Mutating a nanobody against a bacterial DNA breaking-rejoining protein

The target was a bacterial DNA breaking-rejoining protein: MTRLFLSLVAALLAANTVLADDIRTERVRFHKGASSATVEGRIRGYESVDYLLGAREGQLMNVSMATDNRSNYFNVIAPGKTNEAMFIGSISGNQFEGTLPASGDYKIRVYLMRNAARRDEAAKYRLEMIVN

The starting nanobody, numbered sequentially along its chain, was: QVQLVETGGGLVQPGGSLRLSCAASGFDLDDYNMGWARQVPGKGLEWVSYILDIDAYQYQDSVKGRFTISRDNAKSTVYLQMNSLKPEDTAVYYCATVGPRLFGTPGPDSWGQGTQVTVSS

All structures were predicted, and every verdict on binding was computed from them, not measured.

Round 1. N33D and P100R changed the binder's Asn33 (CDR1), which hydrogen-bonded to target Ser90 and touched Ile91, and Pro100 (CDR3), which rested against target Tyr73 and Ser90. On a first computed look, the pair seemed to hurt binding. Asp33 still bonded to Ser90 but lost its backbone and Ile91. Arg100 bonded to target Ser71 but approached Arg70 and Arg119, where like charges probably repelled.

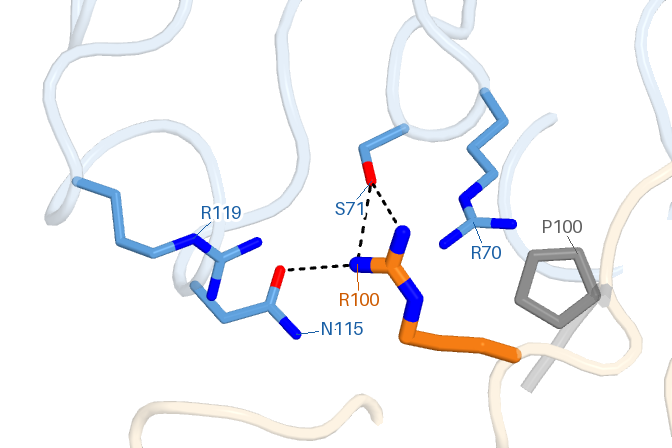
P100R near target Arg70, Ser71 and Arg119, with the old binder overlaid on the new pose (old side chain gray, new orange, target blue). The close-ups each come from a single predicted structure, whose polar contacts are dashed; the text follows the consensus of the predictions, so the two can differ.

Round 2. D30W and P100D replaced Asp30 (CDR1), which grazed target Arg114 and Arg118, and Pro100 again. The variant was predicted to lose affinity. Trp30 lay against Arg114, but Asp100 only skimmed Ser90, and the binder's Asn33 and Leu52 lost contacts. Proline's compact ring may have suited Tyr73 better than either charge.

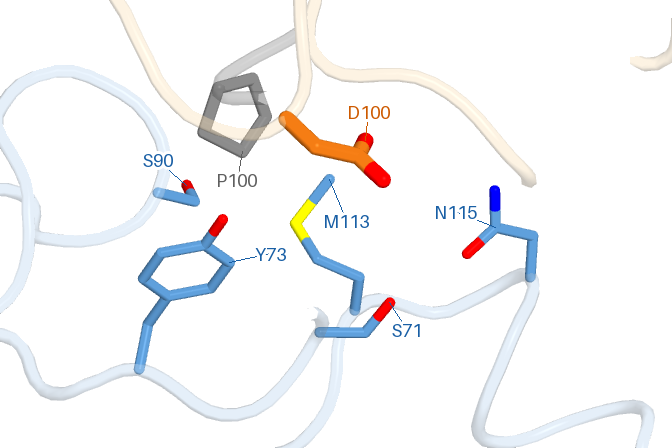
P100D near target Tyr73 and Ser90, with the old binder overlaid on the new pose.

Round 3. Y50I and R101Q altered Tyr50 (CDR2), which leaned on target Ile91, and Arg101 (CDR3), which brushed target Tyr73. The best design so far remained much the better predicted binder. The variant could not be placed reliably, but isoleucine may have been too short to cover Ile91.

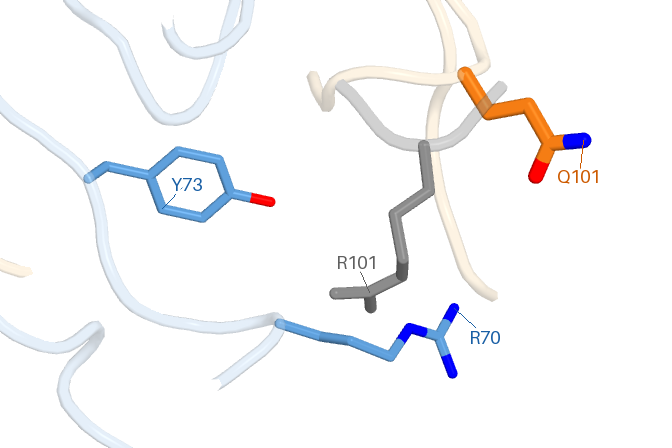
R101Q, overlaid on the earlier pose, near target Arg70 and Tyr73.

Round 4. N33M and D53Y replaced Asn33, the partner of target Ser90, and Asp53 (CDR2), which lay against target Arg114. Afterward, predicted affinity was far lower. No dependable pose emerged, although losing a hydrogen-bonding amide and an acid beside an arginine could both have been costly.

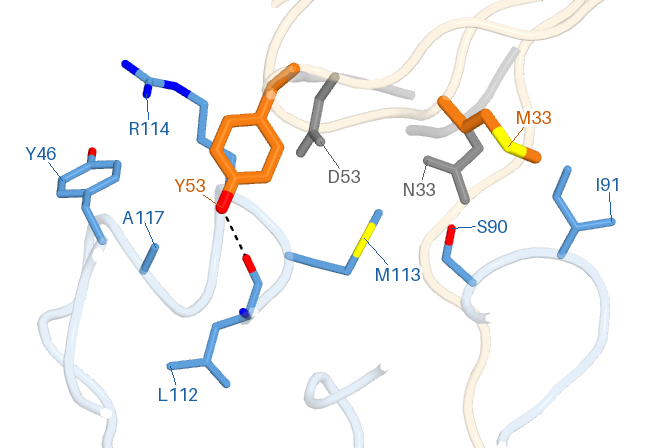
D53Y and N33M near target Ser90, Ile91 and Arg114.

Round 5. D55Y and Y57N changed CDR2, where Asp55 grazed target Asn83. Tyr57 made backbone-to-backbone hydrogen bonds with target Asn83 and Ala85 and covered Asn83 and Glu84. Binding was expected to decrease sharply. The pose was uncertain, but removing the ring that covered this target loop was one plausible cause.

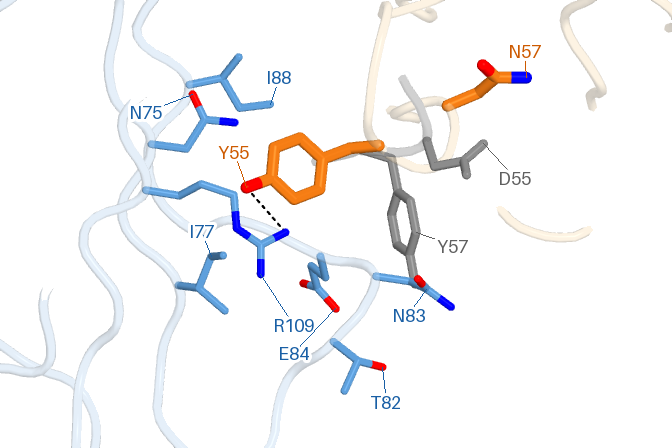
D55Y and Y57N near target Asn83, Glu84 and Ile88.

Round 6. N33F, D55G and R101W replaced Asn33, beside the target's Ser90–Ile91 helix, and two lightly engaged residues, Asp55 and Arg101. The variant's predicted affinity fell steeply. No reliable complex identified a cause, though phenylalanine could not have supplied the side-chain hydrogen bond to Ser90.

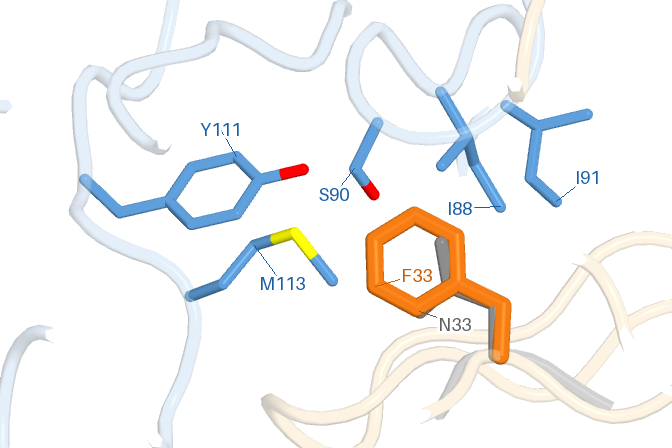
N33F, overlaid on the earlier pose, near target Ser90 and Ile91.

Round 7. A56Y and R101K changed Ala56 (CDR2), which skimmed target Asn75 and Asn83, and Arg101, at the edge of target Tyr73. The pair seemed to hurt predicted binding. The placement was doubtful. Since lysine preserved the charge, crowding by the much larger Tyr56 was a reasonable guess.

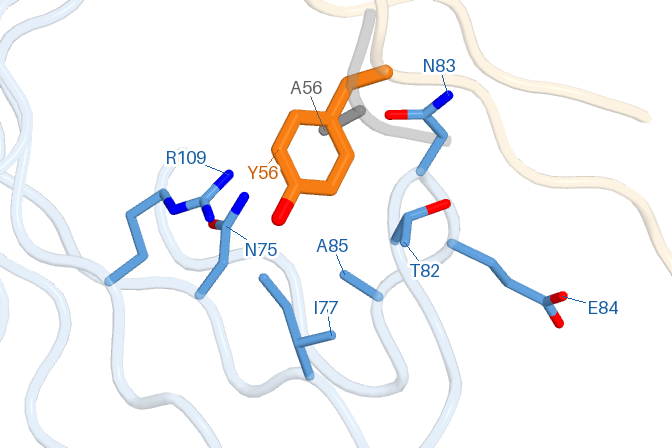
A56Y near target Asn75, Asn83 and Glu84.

Round 8. Y50I and Y57K removed the binder's rings over target Ile91 and the Asn83–Glu84 loop. The variant was predicted to lose much of its affinity. It had no trustworthy pose, and a possible attraction between Lys57 and Glu84 apparently did not make up for the missing aromatic surfaces.

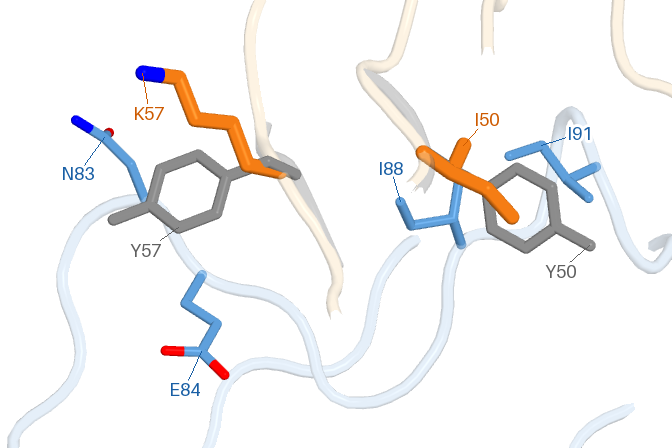
Y57K and Y50I, overlaid on the earlier pose, near target Asn83, Glu84 and Ile91.

Round 9. Y50W and Y57P replaced the same tyrosines, beside target Ile91 and Asn83. The best design so far was still the stronger predicted binder. The structure was again uncertain. Proline lacks a backbone NH and may have disrupted pairing with the target loop, while tryptophan may have been too bulky.

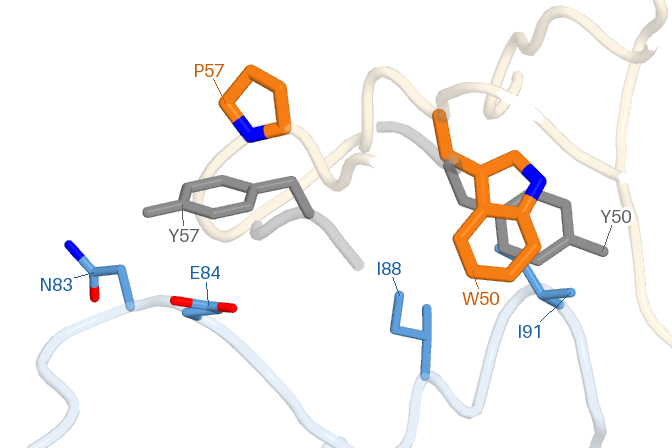
Y57P and Y50W near target Asn83, Glu84 and Ile91.

Round 10. Y57F and G99P changed Tyr57, on the target's Asn83 loop, and Gly99 (CDR3), which grazed target Ser90 and Ile91. Predicted affinity was then higher, and both mutations were carried forward. Phe57 kept tyrosine's contacts, suggesting that the hydroxyl was dispensable. Pro99 only brushed Ser90 but may have stiffened CDR3, whose Arg101 now paired backbones with Ser90. The binder's Asp53 and Ile54 gained target Met113 and Tyr111, respectively, while its Asn33 lost the Ser90 backbone and Leu52 lost Tyr111.

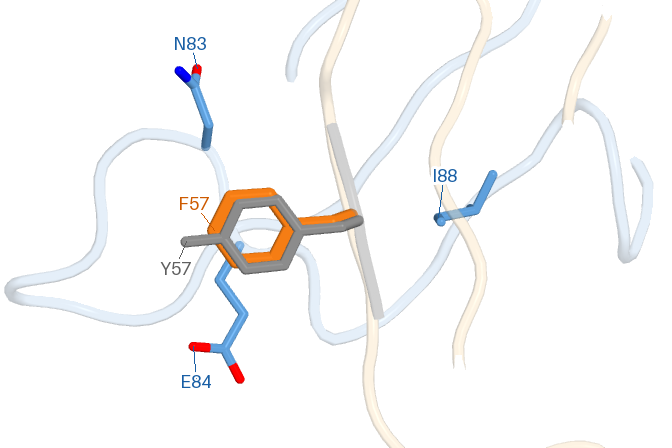
Y57F near target Asn83, Glu84 and Ile88.

Round 11. I54L, D55I and F103Y altered Ile54 (CDR2), against target Tyr111 and Arg114; Asp55, near target Asn83; and Phe103 (CDR3), against target Arg70. Binding was expected to drop far below that of the best design so far. Two mutations were conservative, and without a credible pose the loss went unexplained.

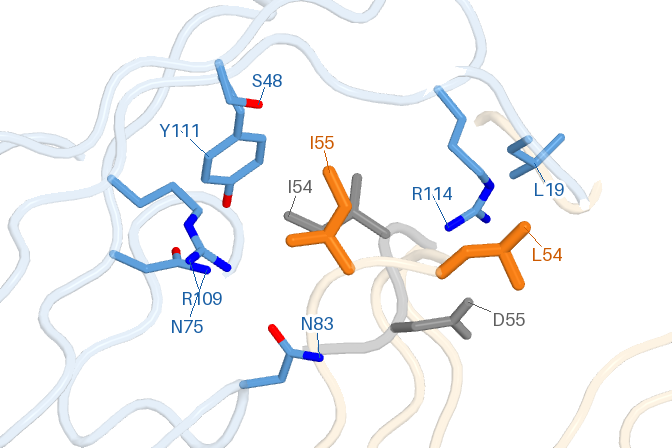
I54L and D55I near target Asn83, Tyr111 and Arg114.

Round 12. D30E and L52A lengthened Asp30, which just reached target Arg114, and shortened Leu52 (CDR2), which pressed against target Ile88. The variant's predicted affinity increased greatly, and it became the best design so far. Glu30 formed salt bridges with target Arg114 and Arg118, probably thanks to its extra methylene. Ala52 only grazed Ile88, but may have let CDR2 settle closer, since the binder's Ala56 now met that residue. Its Arg101 lost a bond to the target's Ser92 backbone. Neither mutation was tested alone.

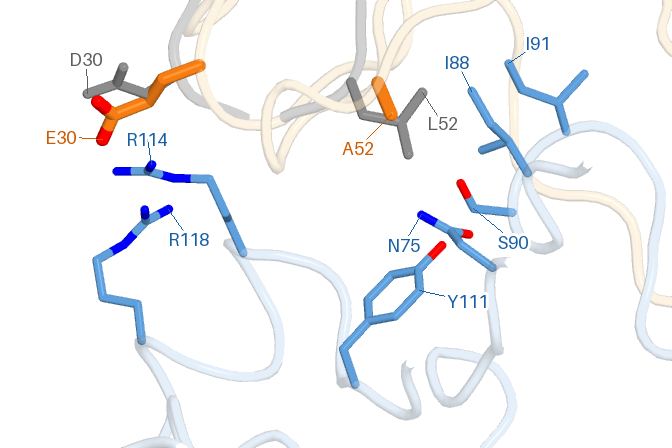
L52A and D30E near target Ile88, Arg114 and Arg118.

Round 13. E30G and D31S removed two CDR1 acids: Glu30, bridged to target Arg114 and Arg118, and Asp31, bridged to Arg118 and touching Asn115. The predictions suggested that this hurt binding. Gly30's backbone bonded to Arg114, Ser31 bonded to Asn115 and Arg118, and the binder's Asp28 picked up Arg118, while Pro100 left target Tyr73. These substitutes apparently could not match the original charge pairs.

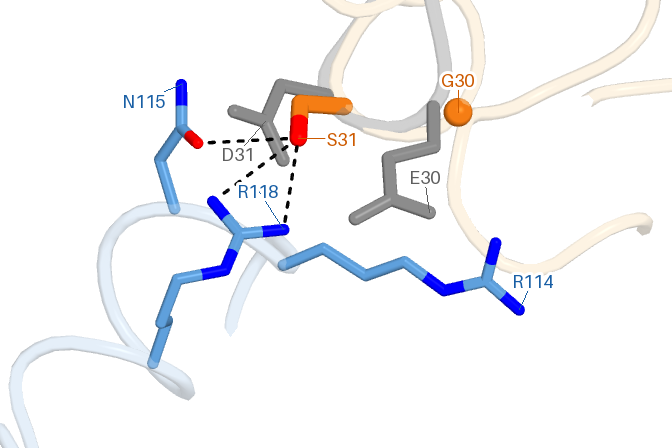
D31S and E30G near target Arg114, Asn115 and Arg118.

Round 14. D55G, Q58N and L102S changed Asp55, near target Asn83; Gln58 (CDR2), which bonded to the target's Met86 backbone and touched Ile88; and Leu102 (CDR3), against target Arg70. The variant was predicted to gain affinity, and all three mutations were kept. Gly55 remained peripheral and Asn58 lost the Met86 bond, but Ser102 hydrogen-bonded to Arg70 and Tyr73 through both backbone and hydroxyl. That network was the likeliest benefit, though it was not isolated.

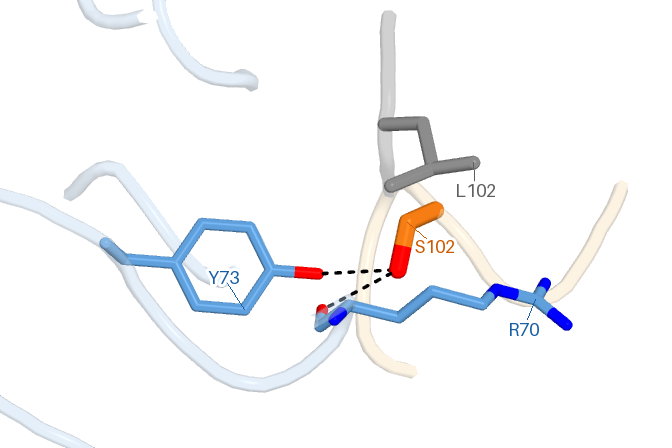
L102S near target Arg70 and Tyr73.

Round 15. R101W and P108K changed CDR3, where Arg101 bonded to the target's Ser90 and Ser92 backbones and lay along Ser92 and Gly93. Pro108 had no lasting contact. The best design so far stayed ahead in predicted binding. Neither new residue held the target, and the binder's Pro100 and Ser102 both lost Tyr73, suggesting that the loop had shifted.

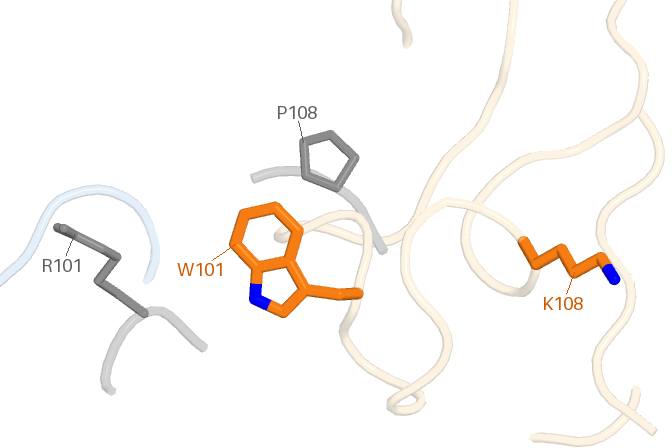
R101W and P108K, with the old binder overlaid on the new pose and no target residue near enough to draw.

Round 16. D53E and R101W replaced Asp53, which touched target Met113 and Arg114 and bonded to the latter's backbone, and Arg101 again. Predicted affinity was about the same, and neither was kept. Glu53 reproduced aspartate's contacts. Trp101 retained the Ser90 pairing, bonded to target Tyr73 and spread over Ile91, Ser92 and Gly93, although Pro100 lost Tyr73. Tryptophan could therefore fit, hinting that losing Pro108 had unsettled the loop in round 15.

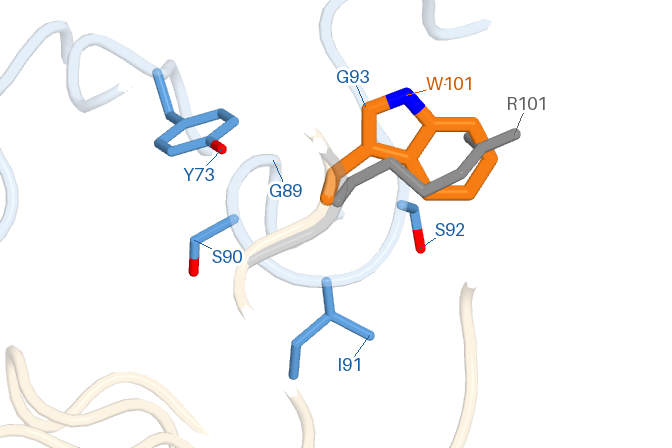
R101W near target Tyr73, Ser90, Ile91 and Ser92.

Round 17. D53E and R101W, at the same target contacts, were joined by T105R, at a CDR3 threonine with no persistent partner. Binding was expected to stay level with the best design so far, which was retained. Glu53 and Trp101 behaved much as before, and Arg105 found no partner either, which probably explained why it added nothing.

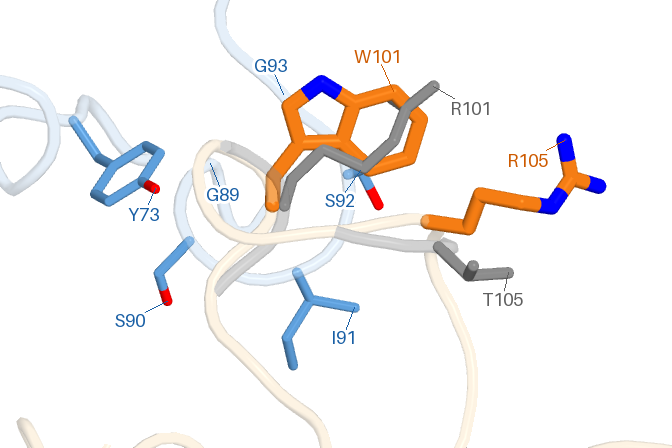
R101W and T105R, with target Tyr73, Ser90, Ile91 and Ser92.

The best design overall came from round 14 and carried D30E, L52A, D55G, Y57F, Q58N, G99P and L102S. It had a confidently modelled interface and was predicted to bind far better than the start. Its sequence was: QVQLVETGGGLVQPGGSLRLSCAASGFDLEDYNMGWARQVPGKGLEWVSYIADIGAFNYQDSVKGRFTISRDNAKSTVYLQMNSLKPEDTAVYYCATVPPRSFGTPGPDSWGQGTQVTVSS

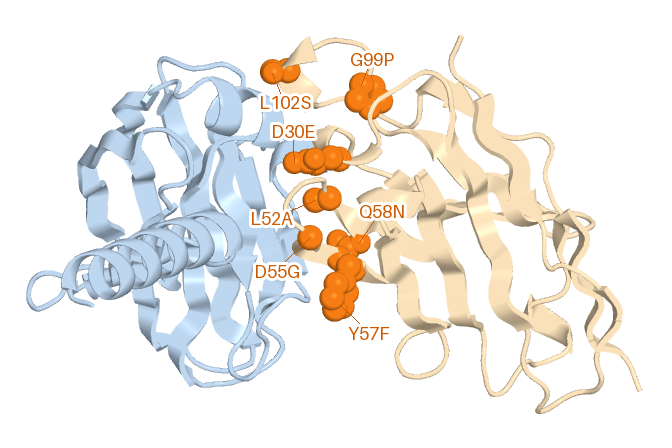
The final complex, with the target pale blue, the binder pale orange and the mutated side chains as orange spheres.

For this target, the predictions favored acids at binder positions 30 and 31, with glutamate at 30, facing the target's Arg114 and Arg118. At the target's Ser90–Ile91 helix, they favored a hydrogen-bonding Asn33 and nonpolar cover from Tyr50 and Val98. In CDR2, they favored a small residue at 52, alanine at 56, either acid at 53, Ile54 against target Tyr111, and an aromatic residue at 57 whose backbone could pair with target Asn83 and Ala85. In CDR3, they favored prolines at 99 and 100, arginine or tryptophan at 101, and a small polar Ser102 with Phe103 beside target Arg70.

The predictions argued against large hydrophobic residues at 33, bulk at 55 or 56, replacing Tyr50 or Pro108, losing the ring at 57, charge at 100, and removing the CDR1 acids. Because mutations always came in groups, these preferences remained inferences.